The binder covers a patch of loops and neighbouring helices on a transglycosylase SLT domain-containing protein, a surface that mixes polar groups with leucine and tyrosine side chains. The structures and binding effects described here are computed, and only experiments could confirm them.

Target: MGITPAYGYNPNIESYKLYAHMKLLNDKQYRCLVTLWNLESKWNPKADNPKSSAYGIPQLLNMSETNPYKQIDLGIKYITYHKIYKGDMCKALERHKKVGHY

Starting antibody Fv: VH: QVQLVQSGAEVKKPGASVKVSCRASGYTFTDYDISWVRQAPGQGLEWMGWIIIKRRSADYSQKLQGRVTMTTDTSTNTVYMELRTLQSDDTAVYYCARTKNGIDEDGYYSYLDVWGQGTTVTVSS VL: DVVMTQSPLSLPVTLGQPASISCRSSQSFDPEYDDKYLNWFQQGPGQSPRRLIYKASDRASGVPDRFSGSGSGTDFTLKISRVEAEDVGVYYCMQTLQKPKTFGGGTKVEIK

Binder residues are marked HC (heavy chain) or LC (light chain), and unmarked residues belong to the target. Numbering is sequential along each chain and follows no antibody scheme. Each candidate is made from, and compared with, the best design so far, called the incumbent.

Is predicted binding lower or higher after HC T99I/G107N with LC P100L? These residues lie in the CDR3 loops, and none steadily touches the target. Lower, and the candidate has no reliable pose. Lost side-chain contacts cannot explain this, but the mutations may alter loop shape.

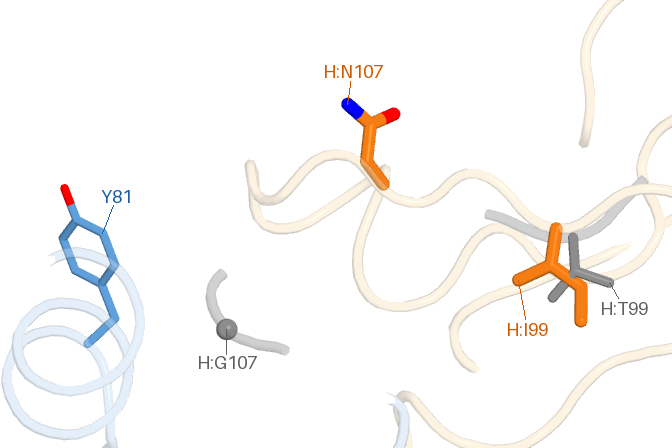
HC T99I/G107N near Y81, with old side chains in gray, new ones in orange and target residues in blue. Only one of the repeated predictions is pictured each time, with dashes for its possible hydrogen bonds; the description keeps to bonds found in a majority of the models.

Is HC N101E/I103L with LC Y37H likely to gain or lose affinity? HC N101 rests on N62, LC Y37 grazes it, and HC I103 packs against helical L74, K77 and Y78. It is predicted to lose a great deal, with no dependable placement. A new charge beside N62 or a reshaped hydrophobic contact could be responsible.

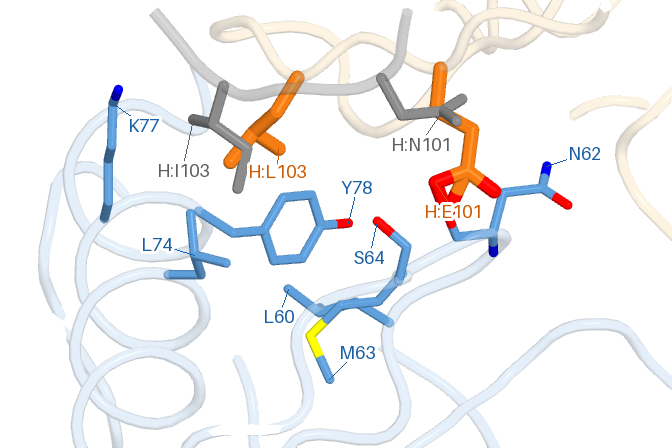
HC N101E/I103L with N62, L74, K77 and Y78.

Does HC K100G with LC P100L help, hurt or make no difference? Neither CDR3 residue has a steady target contact. It helps predicted binding and becomes the incumbent. The new residues also stay off the target, but HC N101 gains a hydrogen bond to the N62 backbone and HC I103 reaches Y81, although HC K54 now sits near the like-charged K70. Introducing glycine and removing proline may let the loops settle better, though neither mutation is tested alone.

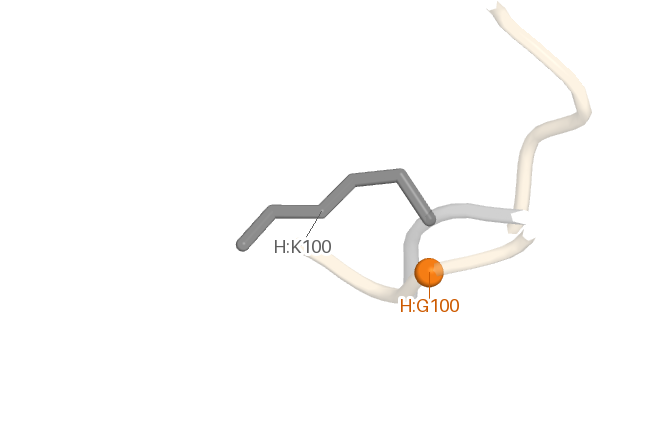
The site of HC K100G, with no target residue close enough to show.

Does HC I53P/G107N lower or raise modelled binding? These residues, in CDR-H2 and CDR-H3, make no lasting contact. It lowers it sharply. Both positions remain off the target, while HC N101 trades N62 for a backbone hydrogen bond with S64, HC Y111 moves onto N62, and HC I103 leaves L74. CDR-H3 appears to settle less favorably.

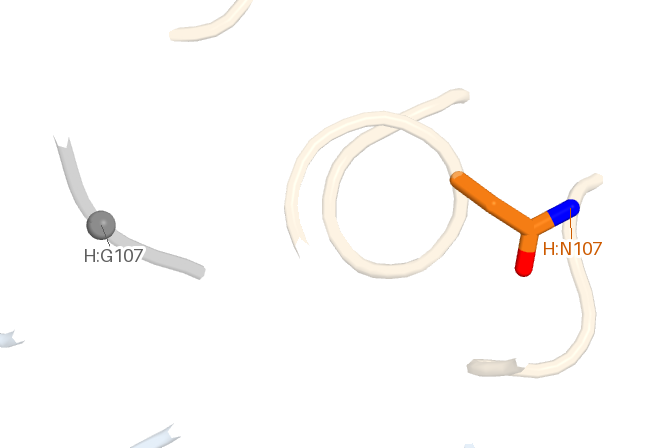
The site of HC G107N, with no target residue in drawing range.

Should HC A58T/T99I/G107N gain or lose affinity? None of the original residues holds on to the target. A large loss is predicted, and the pose is uncertain. Contacts offer no explanation, though larger side chains might crowd the loops.

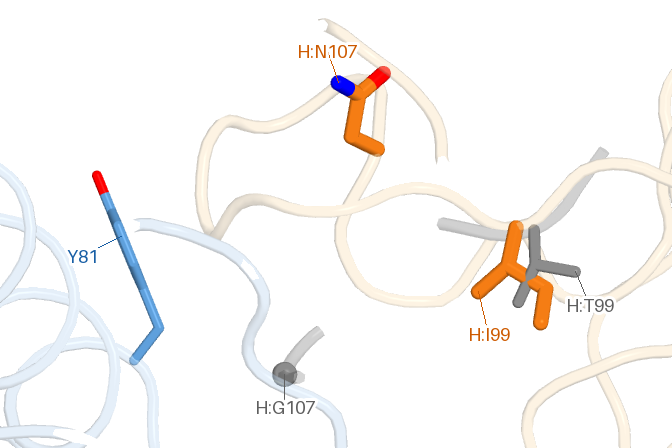
HC T99I/G107N shown near Y81.

Is HC I53P/G107N with LC K36A helpful, harmful or neutral? Like the two heavy-chain residues, LC K36 in CDR-L1 has no steady contact. Neutral in the prediction, so the incumbent stays. HC N101 exchanges N62 for backbone hydrogen bonds with S64 and E65, and HC R55 loses its bond to M63. Since the heavy-chain pair alone fares badly, LC K36A seems to offset it, without itself touching the target.

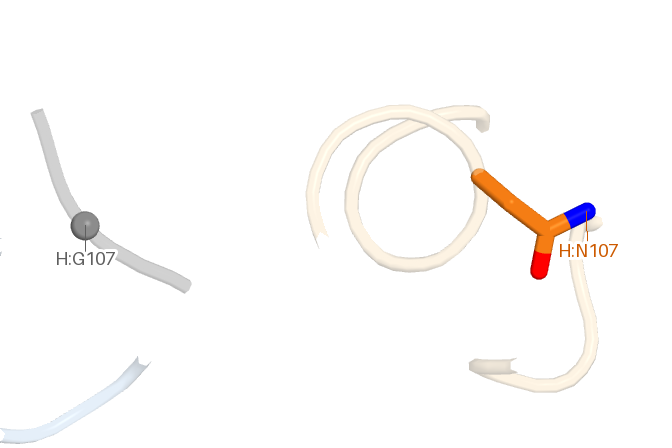
HC G107N, with no target residue near enough to draw.

Is computed binding lower or higher after HC I52E with LC Y33H? HC I52 packs against S64, and LC Y33 now nestles among H82, I84, Y85 and R95. Much lower, with no convincing pose. Glutamate brings negative charge toward the loop carrying E65, and histidine offers less packing surface than tyrosine, so either could be costly.

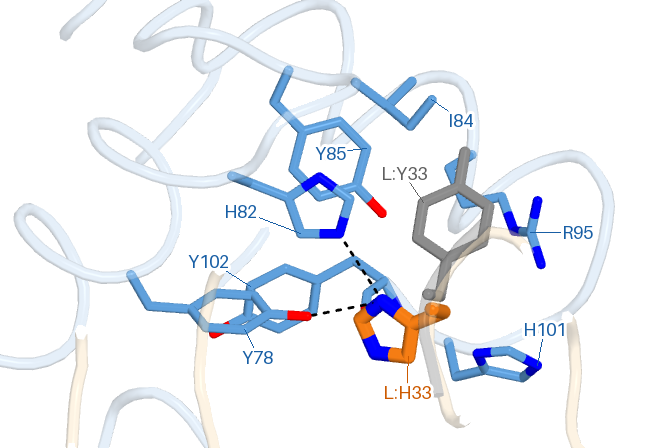
LC Y33H with H82, I84, Y85 and R95.

Will HC I53P/S57T/T99I gain or lose affinity? All three residues lack steady target contacts. It is expected to lose heavily and cannot be placed with confidence. Every candidate carrying HC T99I shares this problem, which suggests that the base of CDR-H3 tolerates isoleucine poorly, although other mutations always accompany it.

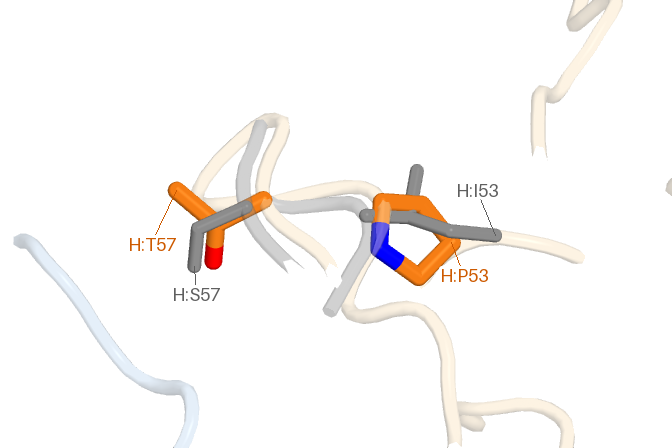
HC I53P/S57T, with no target residue close enough to include.

Does HC D104R with LC P31E/E32W help, hurt or change little? HC D104 brushes Y81, LC P31 has no steady partner, and LC E32 lies against I84. It hurts predicted binding, and the pose shifts. HC R104 and LC E31 form backbone hydrogen bonds with K77 and R95 respectively, and LC W32 packs on V99 and H101. However, HC N101 leaves N62 to HC Y109 and HC Y111, and HC I103 leaves Y81. The new contacts apparently do not repay that displacement.

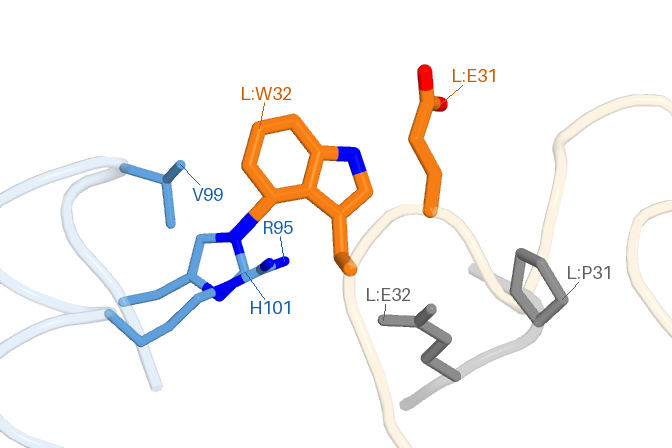
LC P31E/E32W with R95, V99 and H101.

Is predicted binding lower or higher with HC R55Y and LC Y33W/L97A? HC R55 forms a salt bridge with D48, bonds to the M63 backbone and packs on Y55, S64 and T66. LC Y33 occupies its site by H82, while LC L97 skims S53 and L61. Far lower, without a trustworthy pose. Tyrosine cannot keep the salt bridge, and tryptophan may be too bulky for the H82 site, but their effects cannot be separated.

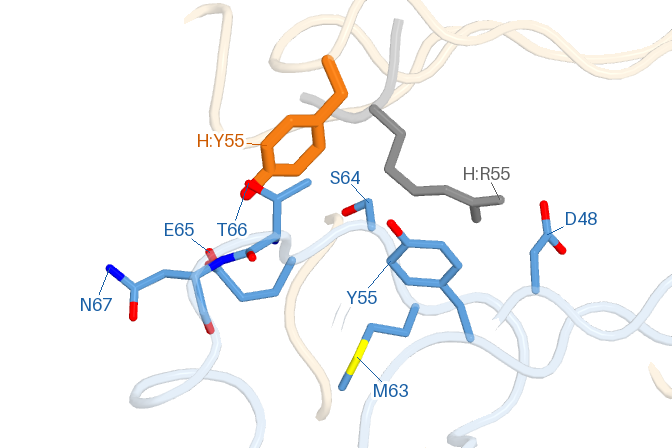
HC R55Y with D48, Y55, M63, S64 and T66.

Is affinity likely to rise or fall with HC I103V/D104P and LC Y33D? HC I103 spans L74, K77, Y78 and Y81, HC D104 grazes Y81, and LC Y33 packs on H82, I84, Y85 and R95. It is predicted to fall steeply. Valine reaches only L74 and K77, proline has no steady contact, and aspartate keeps just a hydrogen bond to H82. HC N101 also loses N62. A new salt bridge from LC E32 to R95 seems a poor substitute for the lost packing.

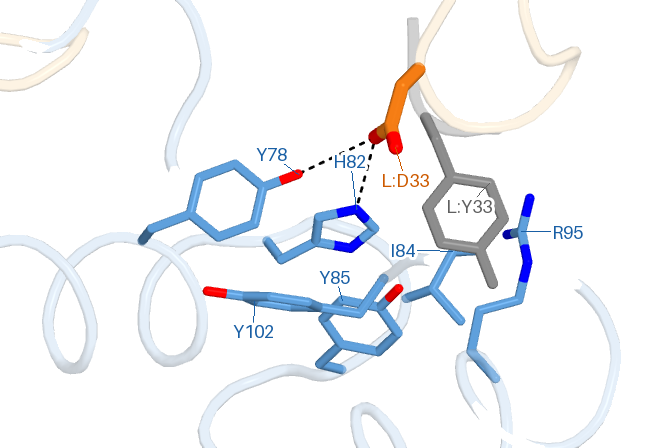
LC Y33D with H82, I84, Y85 and R95.

Does HC I53P/G107N/Y111V help, hurt or leave things level? None of these residues steadily contacts the target in the incumbent. It helps greatly in the prediction and becomes the new incumbent. The mutated positions still make no steady contact, but HC N101 packs on S64 and pairs with its backbone, and HC K54 packs on E65 and escapes K70. HC R55 gives up M63 and T66.

HC Y111V is the only difference from the poorly performing HC I53P/G107N, so it earns the credit in this background. The tyrosine moves onto N62 in that earlier candidate, and a smaller valine may let CDR-H3 seat better. The S64 backbone bond appears in both and cannot alone explain the gain.

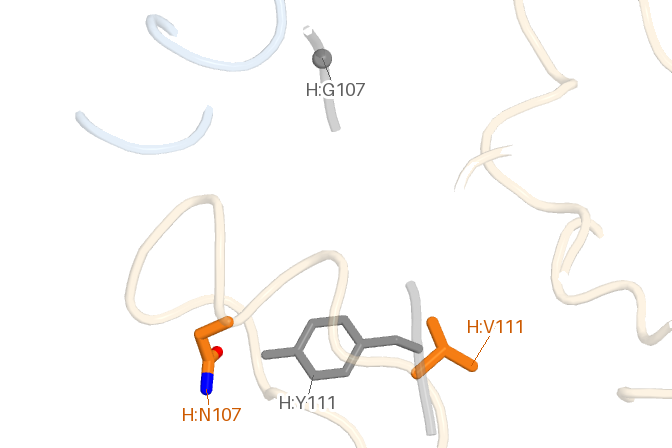
HC G107N/Y111V, with no target residue within drawing distance.

Is modelled binding lower or higher after HC G102A with LC Y33V/L97F? HC G102 lightly touches M63, E65 and L74, LC Y33 retains its site by H82, and LC L97 brushes L61. Much lower, and no pose is well supported. Valine probably cannot cover the tyrosine's site, while alanine and phenylalanine may crowd their neighbours.

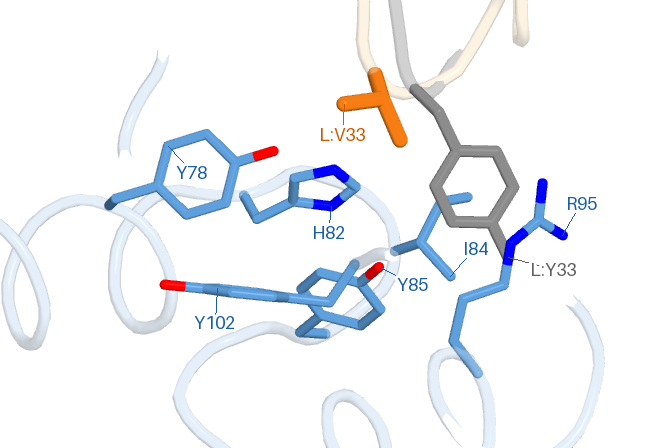
LC Y33V with H82, I84, Y85 and R95.

Would HC K54D/I103T/Y108R gain or lose affinity? HC K54 forms a salt bridge with E65, and HC I103 now packs on K70. HC Y108 bonds to the L61 backbone and packs against L61, M63 and L74. A large loss is expected, with no reliable pose. Aspartate would repel E65, threonine offers less nonpolar surface, and arginine puts charge on a hydrophobic patch, so each may contribute.

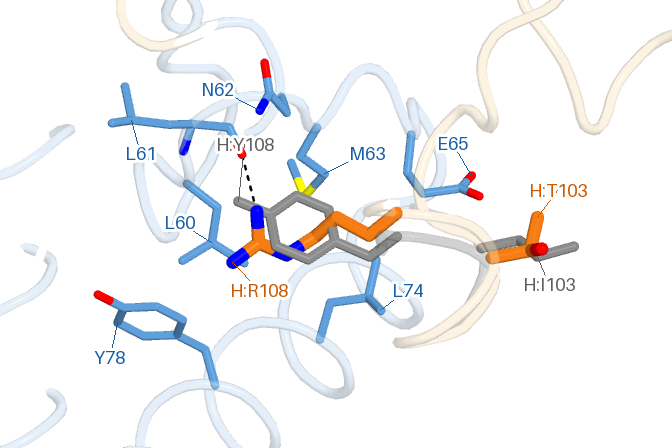
HC I103T/Y108R with L61, M63 and L74.

Is HC N101F/G102R helpful, harmful or neutral? HC N101 packs on S64 and pairs with the S64 and E65 backbone, while HC G102 skims M63, E65 and L74. Very harmful to predicted binding. Phenylalanine packs against L60, N62, M63 and L74, but the backbone pairing disappears and arginine finds no steady partner. HC Y108 loses M63 and its L61 hydrogen bond, and HC I103 slides from K70 to K77, Y78 and Y81. The added bulk probably pushes the loop out of position.

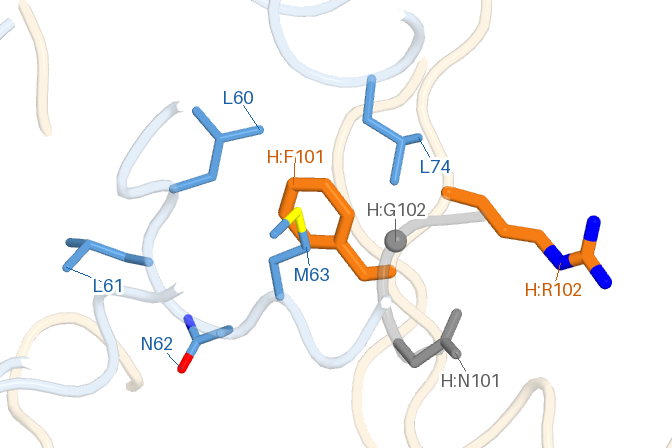
HC N101F/G102R with L60, L61, N62, M63 and L74.

The best design overall carries HC I53P/K100G/G107N/Y111V and LC P100L. It is predicted to bind far better than the start, with a confidently modelled interface.

Final design: VH: QVQLVQSGAEVKKPGASVKVSCRASGYTFTDYDISWVRQAPGQGLEWMGWIIPKRRSADYSQKLQGRVTMTTDTSTNTVYMELRTLQSDDTAVYYCARTGNGIDEDNYYSVLDVWGQGTTVTVSS VL: DVVMTQSPLSLPVTLGQPASISCRSSQSFDPEYDDKYLNWFQQGPGQSPRRLIYKASDRASGVPDRFSGSGSGTDFTLKISRVEAEDVGVYYCMQTLQKLKTFGGGTKVEIK

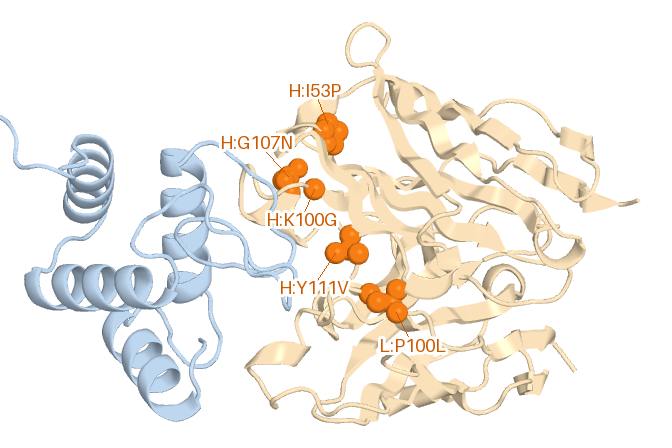
The final complex, with the target pale blue, the binder pale orange and the mutated side chains as orange spheres.

The predictions favor a binder that closely follows the target loop from L61 to E65. Compact residues at HC 101 and 102 allow backbone pairing with S64 and E65, while aromatic HC Y108 covers L61, M63 and L74. HC W50, LC T96 and LC K101 surround N62, and HC D33 and HC I52 meet S64.

Around that loop, they favor positive side chains at HC 54 and 55 facing E65 and D48, isoleucine at HC 103 against the helix, and tyrosine at LC 33 among H82, I84, Y85 and R95. LC D30 adds a salt bridge with R95, and LC K36 bonds to Y78. Every tested replacement of LC Y33 accompanies a large predicted loss, though always alongside other mutations.

They disfavor bulk at HC 101 and 102, isoleucine at HC 99, and trading established packing or salt bridges for scattered new contacts. The predicted gains come from positions without steady target contact, including smaller residues at HC 100 and 111, which probably shape the loops and need judging in combination.